Client: The target is a carrier domain-containing protein from a Pseudomonadota bacterium.

Target sequence: MLSALTLDPDIRGVSLNPTDVVQNIIRILRTEFPVLLDIDLQPTTTLLSSGLLDSFAMVTLLASLEQGYAINVDADTLDVMLFETPESIASIVLDAKYHSKG

Starting minibinder: SSVKEIIKLLKEFKKEMLKELRESGGGEFTIEDIRKRLTEVGQYLFEYQKKLEKESGKKMSKEEERELVREAQRVYKEIMRELKRLRQ

Folding the sequences together gives this model.
Amino acid sequence: MLSALTLDPDIRGVSLNPTDVVQNIIRILRTEFPVLLDIDLQPTTTLLSSGLLDSFAMVTLLASLEQGYAINVDADTLDVMLFETPESIASIVLDAKYHSKG
Amino acid sequence: SSVKEIIKLLKEFKKEMLKELRESGGGEFTIEDIRKRLTEVGQYLFEYQKKLEKESGKKMSKEEERELVREAQRVYKEIMRELKRLRQ
Repeated sequence: MLSALTLDPDIRGVSLNPTDVVQNIIRILRTEFPVLLDIDLQPTTTLLSSGLLDSFAMVTLLASLEQGYAINVDADTLDVMLFETPESIASIVLDAKYHSKG
Repeated sequence: SSVKEIIKLLKEFKKEMLKELRESGGGEFTIEDIRKRLTEVGQYLFEYQKKLEKESGKKMSKEEERELVREAQRVYKEIMRELKRLRQ
């Protein structure tokens, strides 16, 4: 059993379970962008095609995820279409976390 | 174009933020403070972009959106790099 006694941000209470990552992304979206509080955000809610998420929101969200998961994501290599849903955003986090350990 | 004007304003925000960090020595700013300011500026610029699109009748292209996302990330990372440097 991993202990919460470690000070490494990569393992300090941050779950990498895909469902938990999706729920955390939904929480961040509601916390960082109050305009989304009136939206029933689901793992599959469209964000880009619906117009709910703009370019600045993407960067702000990415910055929050980089801090929260201790990852670094370069927008030059990022597939912007992955911001379409909370589920696809979660794949950005999981992929970056998996590769950053290499 | 409207994207070029938005990028110009974003670069002006960067310059003002860097100046403020340097004058304070970075000691009073947290990462959360920087992110909050970027969110606030982003909301302002998003509304301004909507206004420009309504006036011109043209929506931002996918290429322009990628350029804007790239530039916004550069601004954020440059500010964070400066904050870290000042807190050394």

Consultant: Every structure and outcome here is a computed prediction, with no binding measurements behind it.

Client: The first mutant is K62L/V69F, in the binder's third helix. K62 grazes target M81, and V69 rests against target S55. How does it fare?

Consultant: It ranks higher and becomes the parent. L62 settles against M81, while F69 reaches target M58, V59, A75, L78, V80 and F83. The ring probably fills a hydrophobic pocket that valine cannot span, though the two replacements share the credit.

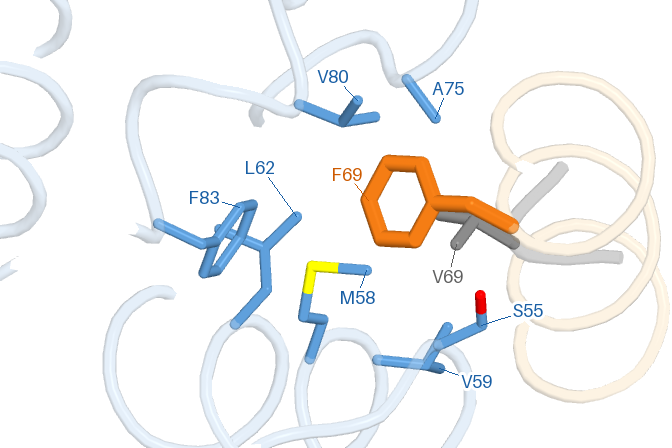
V69F among target M58, V59, V80 and F83, with the old side chain gray, the new one orange and the target's residues blue. Only one of the repeated predictions is pictured each time, with dashes for its possible hydrogen bonds; the text follows the consensus of the predictions, so the two can differ.

Client: Next is F69H/R70E. F69 occupies that pocket, and R70 touches target A75 and D76.

Consultant: This pair is predicted to destabilize the complex severely, so the parent stays. No reliable binding arrangement emerges. Plausibly, polar histidine suits the oily pocket poorly and glutamate repels target D76.

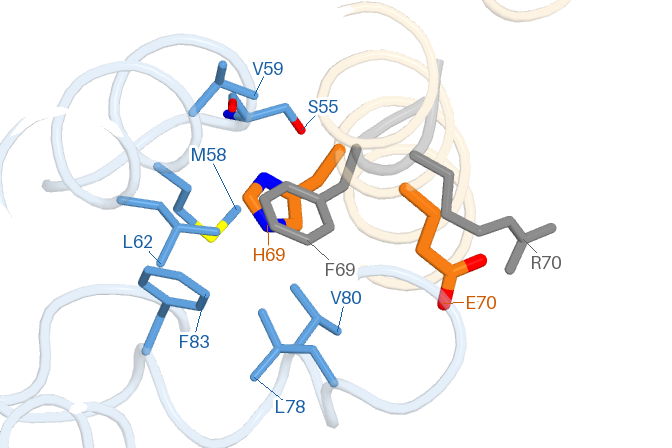
F69H/R70E, shown with target M58, V59, L78, V80 and F83.

Client: What about I31E/E65I/Q73Y? I31, in the second helix, brushes target Q67. E65 hydrogen-bonds to target S55, and Q73 contacts target V59 and A75 and bonds to the backbone of target V73 and A75.

Consultant: The trio is predicted to stabilize the complex, and all three carry forward. E31 stays marginal, and I65 has a backbone hydrogen bond with S55. Y73 lies against target V59, L62 and A75 and hydrogen-bonds to target E66. Tyrosine may fit because its ring covers nonpolar surface while its hydroxyl finds an acid, but its effect is not isolated.

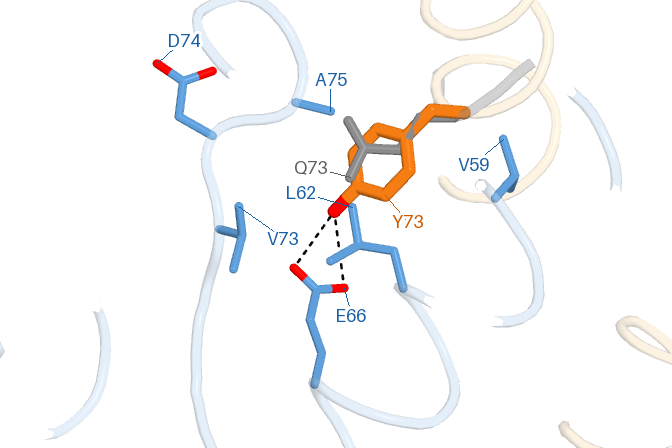
Q73Y beside target V59, L62, E66 and A75.

Client: I6T/F46M/L68R alters each helix. I6 skims target F56, F46 leans on target D54, and L68 meets target S55 and F56.

Consultant: The ranking is essentially unchanged, and the parent is kept. T6 touches F56, M46 still meets D54, and R68 draws back to a glancing contact. These positions seem tolerant, unless small gains and losses cancel.

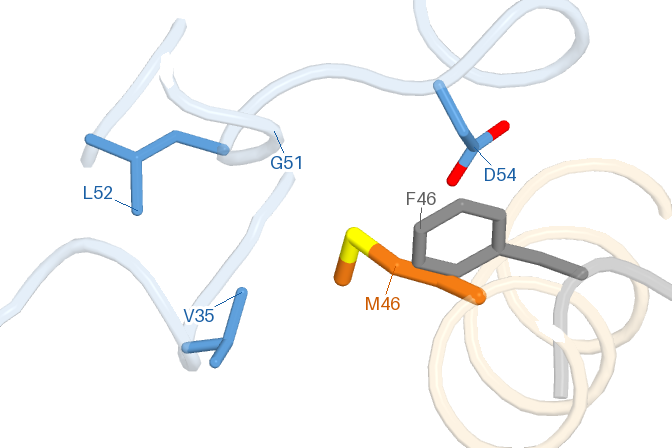
F46M near target V35, L52 and D54.

Client: And F69I/R74K/Y76H? F69 fills the pocket, R74 forms a salt bridge with target D76, and Y76 covers target V59 and A63.

Consultant: That mutant ranks far lower and is dropped. I69 reaches only target S55, V80 and F83. K74 touches target A75 without the salt bridge, and H76 retains just A63. An underfilled pocket is a likely cause, although all three positions give something up.

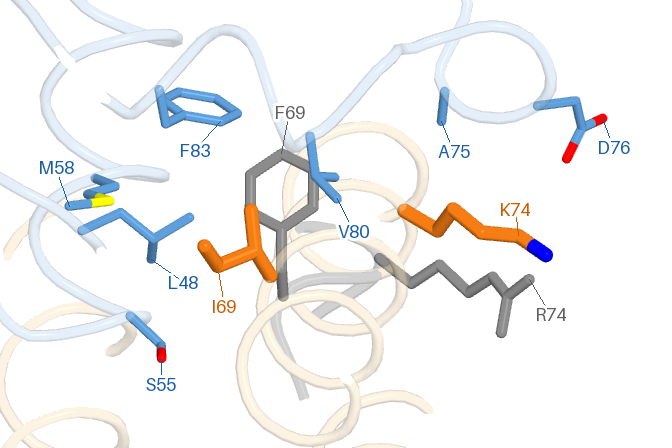
F69I/R74K with target M58, A75, D76, V80 and F83.

Client: In R35I/T39I/I65T, R35 starts out hydrogen-bonded to target Q67, T39 just reaches target T60, and I65 has its backbone bond with target S55.

Consultant: No real change in stability is predicted, so the parent stands. I35 meets target A63, I39 meets target E32 and T60, and T65 keeps the backbone bond. New nonpolar contacts may simply offset the lost bond to Q67.

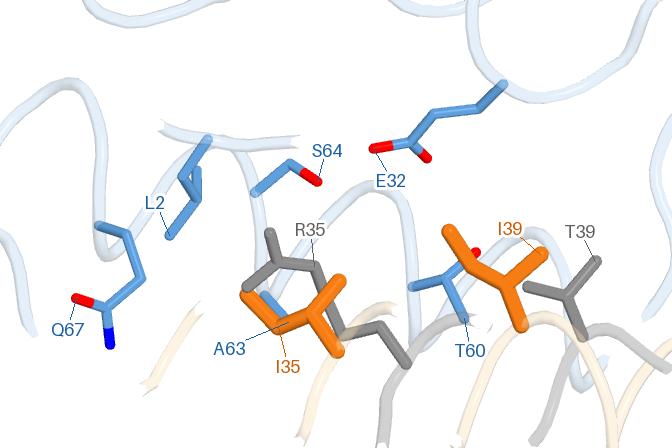
R35I/T39I facing target E32, T60, A63 and Q67.

Client: How about L62F/R66N/L68I? L62 sits against target M81, R66 against target V80, and L68 against target S55 and F56.

Consultant: It ranks lower and is set aside. F62 adds target L48, N66 hydrogen-bonds to the V80 backbone, and I68 keeps the same partners. Elsewhere, binder L38 leaves target T60, and binder R70 swaps one backbone bond for another. These contacts do not clearly explain the decline.

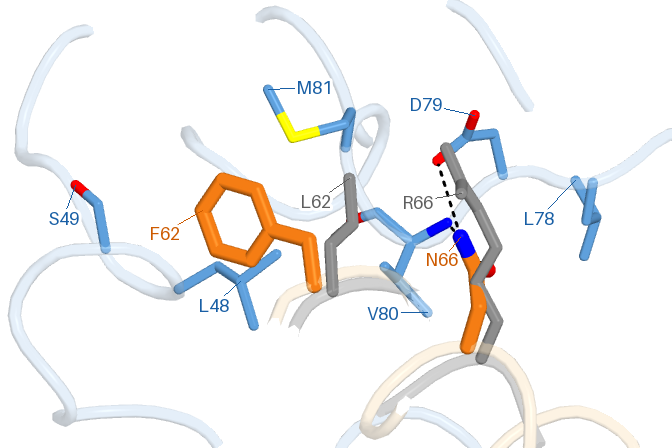
L62F/R66N near target L48, V80 and M81.

Client: Y73P is a single replacement. Y73 touches target V59, L62 and A75 and bonds to target E66.

Consultant: Proline is predicted to destabilize the complex greatly, and the parent keeps its tyrosine. The binder can no longer be placed with confidence. Besides removing the ring and hydroxyl, proline lacks the backbone NH a helix needs, so it probably distorts the main binding helix.

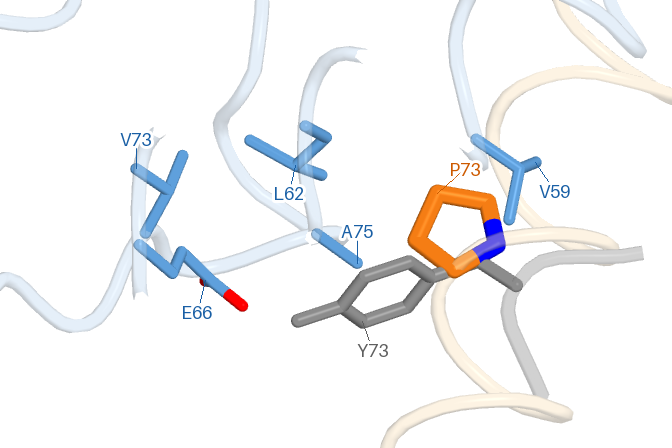
Y73P alongside target V59, L62, E66 and A75.

Client: Then I65V/Y76F, where I65 has the backbone bond with target S55 and Y76 covers target V59 and A63?

Consultant: The mutant ranks level with the parent, which is retained. Both new residues keep those contacts, suggesting that the extra carbon of I65 and the hydroxyl of Y76 contribute little.

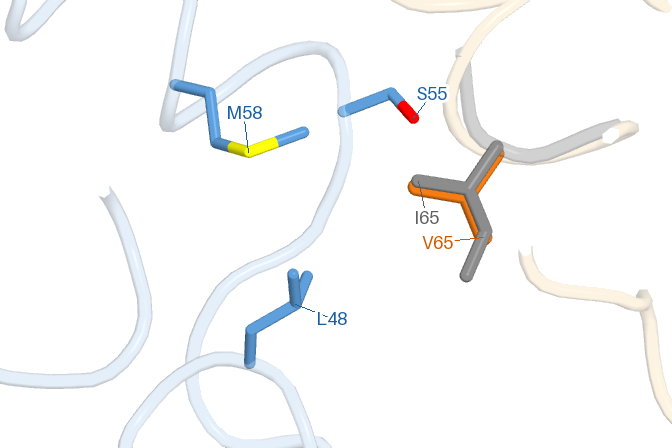
I65V next to target L48, S55 and M58.

Client: In F46I/A72L, the outgoing F46 touches target D54, and A72 touches target F56.

Consultant: A large destabilization is predicted, and neither replacement is kept. I46 meets D54 and F56, while L72 meets target S55, F56 and V59. However, binder L38 loses target T60, and binder R70 loses its bond to the target D76 backbone. Leucine may crowd a spot sized for alanine, though I46 could also be responsible.

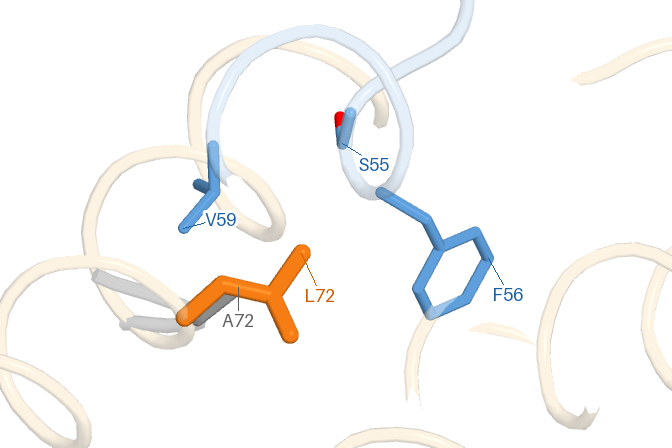
A72L with target S55, F56 and V59.

Client: What does Y76R do alone? The tyrosine lies over target V59 and A63.

Consultant: It ranks higher, making this the new parent. R76 touches the same two residues, while binder L38 loses target V59 and T60, so the contacts do not account for the gain. Arginine's long stem can cover nonpolar surface with its charge left in water, and that charge might suit this acidic target.

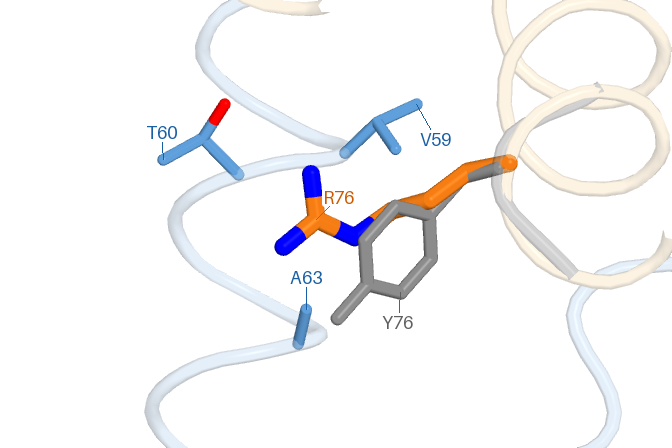
Y76R over target V59, T60 and A63.

Client: L10F/G42L/L68R involves three neighbors of target F56. L10 rests on it, G42 grazes it, and L68 touches both it and target S55.

Consultant: This one ranks lower, leaving the parent in place. The binder docks differently, with F10 on target V59 and A63, L42 on target F56, V59 and T60, and R68 without a lasting partner. Since L68R was tolerated in another combination, the added bulk at 10 and 42 is the likelier cause.

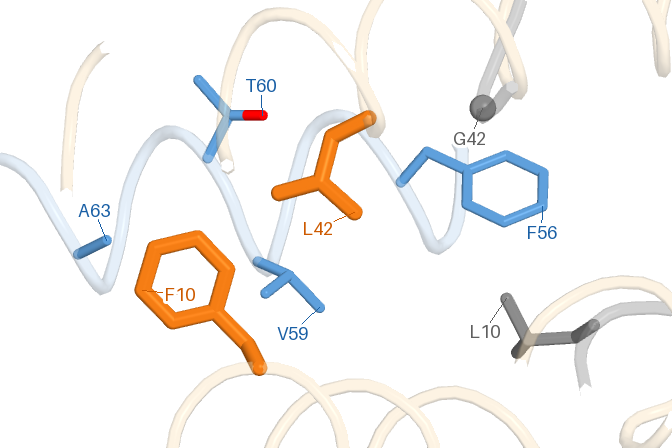
L10F/G42L with target F56, V59, T60 and A63.

Client: Consider I65L/R70T/R74K. I65 has its backbone bond with target S55, R70 contacts target A75 and D76, and R74 pairs with the charge of that same D76.

Consultant: The set is predicted to destabilize the complex sharply and goes no further. L65 meets target M58 and V80 in place of the S55 bond, T70 touches only D76, and K74 preserves the salt bridge. Position 65 may prefer side chains that branch next to the backbone, as isoleucine, valine and threonine do. Losing either arginine could also matter.

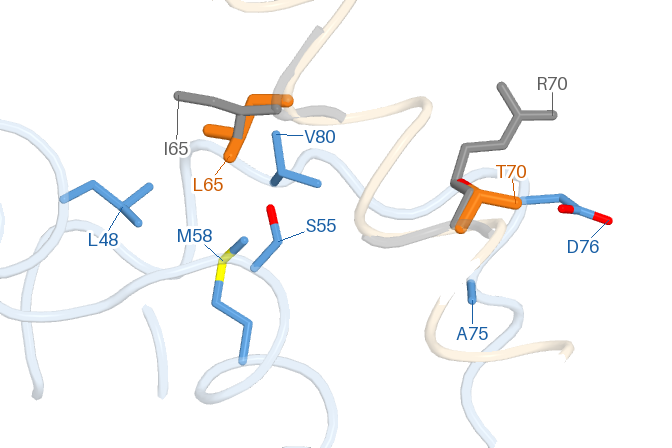
I65L/R70T near target S55, M58, D76 and V80.

Client: Next comes I6V/D33E/K51E. I6 skims target F56, while D33 and K51, in the second helix, have no consistent target contact.

Consultant: The predicted effect is neutral, and the parent remains. V6 touches F56, and both glutamates stay clear of the target, which probably explains why even a charge reversal makes little difference.

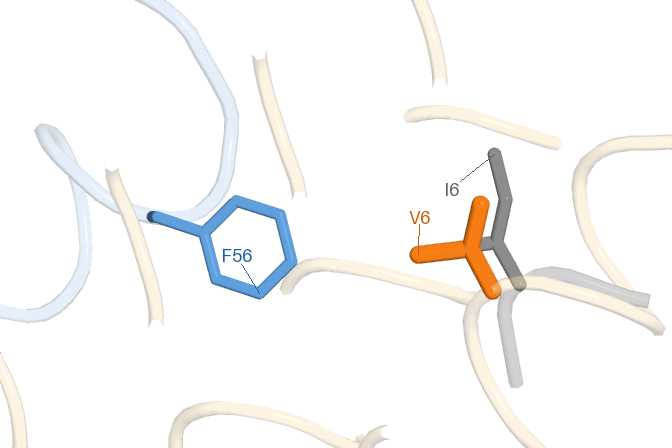
I6V beside target F56.

Client: And I6V/I65H/K77Y? I6 is again at the edge of target F56, I65 has the bond with target S55, and K77 makes a salt bridge with target E66.

Consultant: It ranks much lower and is discarded. H65 keeps the bond and adds target L48, but V6 and Y77 have no regular target contact. Binder Y73 also loses its hydrogen bond to E66, and binder F69 loses target L62. I6V looked harmless before, so suspicion falls on the bulkier H65 and the two lost links to E66.

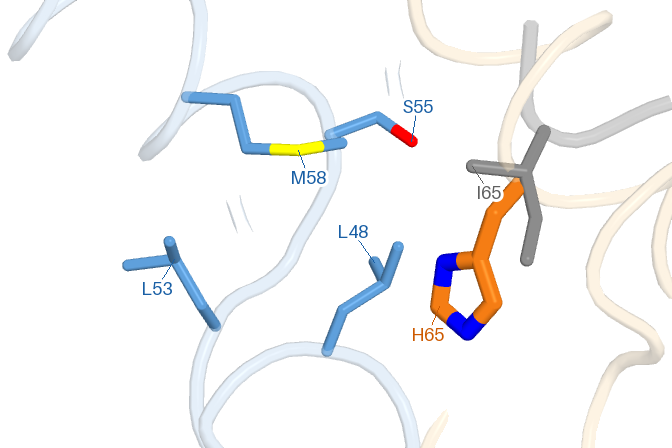
I65H among target L48, L53, S55 and M58.

Client: L9K/I34V/M60L changes the first helix, the second helix and a loop. None of the old residues makes steady contact with the target.

Consultant: Together they are predicted to stabilize the complex, and the mutant takes over as parent. The new residues stay off the target too, and binder L68 loses target S55 and F56. The interface offers no explanation, so the benefit may lie in the binder's own fold or surface.

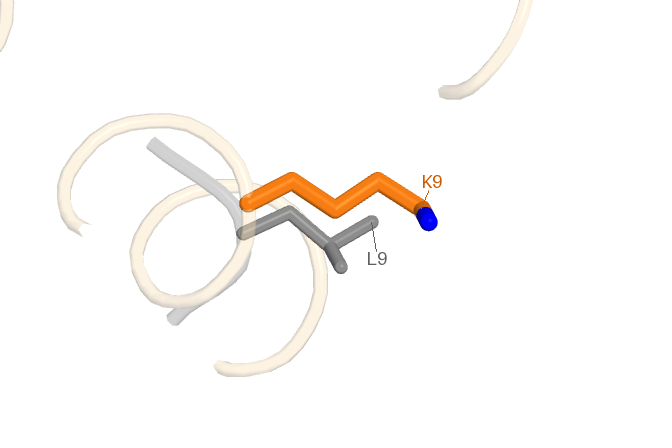
L9K, with no target residue near enough to be drawn.

Client: What happens with T39D/L45Q/R76F? T39 grazes target T60, L45 rests on target F56, and R76 spans target V59 and A63.

Consultant: The ranking falls, so the parent is unchanged. D39 remains peripheral, and F76 keeps the same partners. Q45 touches target D54, S55 and F56 and hydrogen-bonds to S55, while binder F46 loses D54. A polar residue may be a poorer neighbor for F56, and giving up R76 probably costs something too.

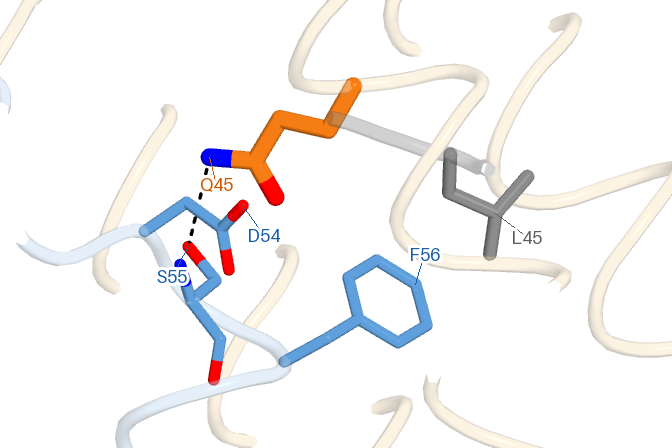
L45Q near target D54, S55 and F56, with the old binder laid onto the new pose.

Client: Take L45E/R66F/Y73Q. L45 touches target F56 and R66 touches target V80. Y73 lies against target V59, L62, E66 and A75, with a hydrogen bond to E66.

Consultant: The combination is predicted to destabilize the complex and is not adopted. E45 hydrogen-bonds to target S55 and F56 but brings its negative charge close to target D54. F66 spreads over target L48, M58, V80 and M81, whereas Q73 holds only A75. Binder R70 also loses a salt bridge with target D76. Repulsion and the missing tyrosine plausibly outweigh the added contacts.

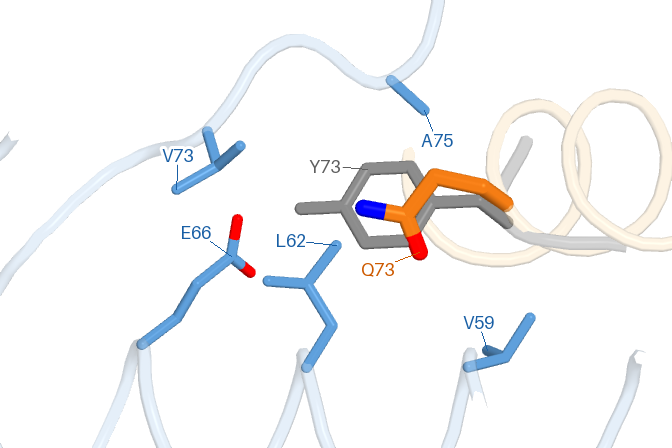
Y73Q with target V59, L62, E66 and A75.

Client: Which design is best overall?

Consultant: The one carrying L9K/I31E/I34V/M60L/K62L/E65I/V69F/Q73Y/Y76R. It ranks far higher than the start, and its interface is predicted with confidence.

Final sequence: SSVKEIIKKLKEFKKEMLKELRESGGGEFTEEDVRKRLTEVGQYLFEYQKKLEKESGKKLSLEEIRELFREAYRVRKEIMRELKRLRQ

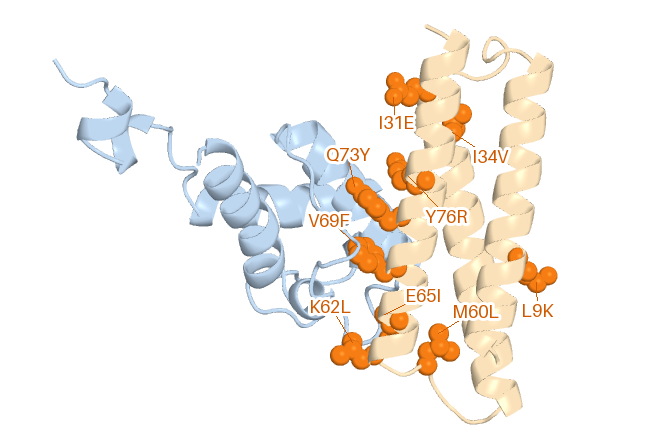
The whole final complex, with the target pale blue, the binder pale orange and side chains that differ from the start as orange spheres.

Client: So what does this target want from a binder?

Consultant: The predictions favor an intact third helix with two aromatic anchors. F69 fills the pocket of target M58, V59, L62, A75, L78, V80 and F83, and Y73 covers adjoining nonpolar surface while bonding to target E66. Positive side chains border them, with R70 and R74 at target D76, K77 at target E66, and R76 over target V59 and A63. Binder L62 and R66 meet target M81 and V80, L45 and the small A72 meet target F56, and F46 meets target D54. Position 65 accepts isoleucine, valine or threonine.

The predictions disfavor proline at 73, smaller or polar residues at 69, acids facing target D54 or D76, and extra bulk at binder positions 10, 42, 65 and 72. Apart from Y73P and Y76R, these preferences are inferred from replacements made in groups.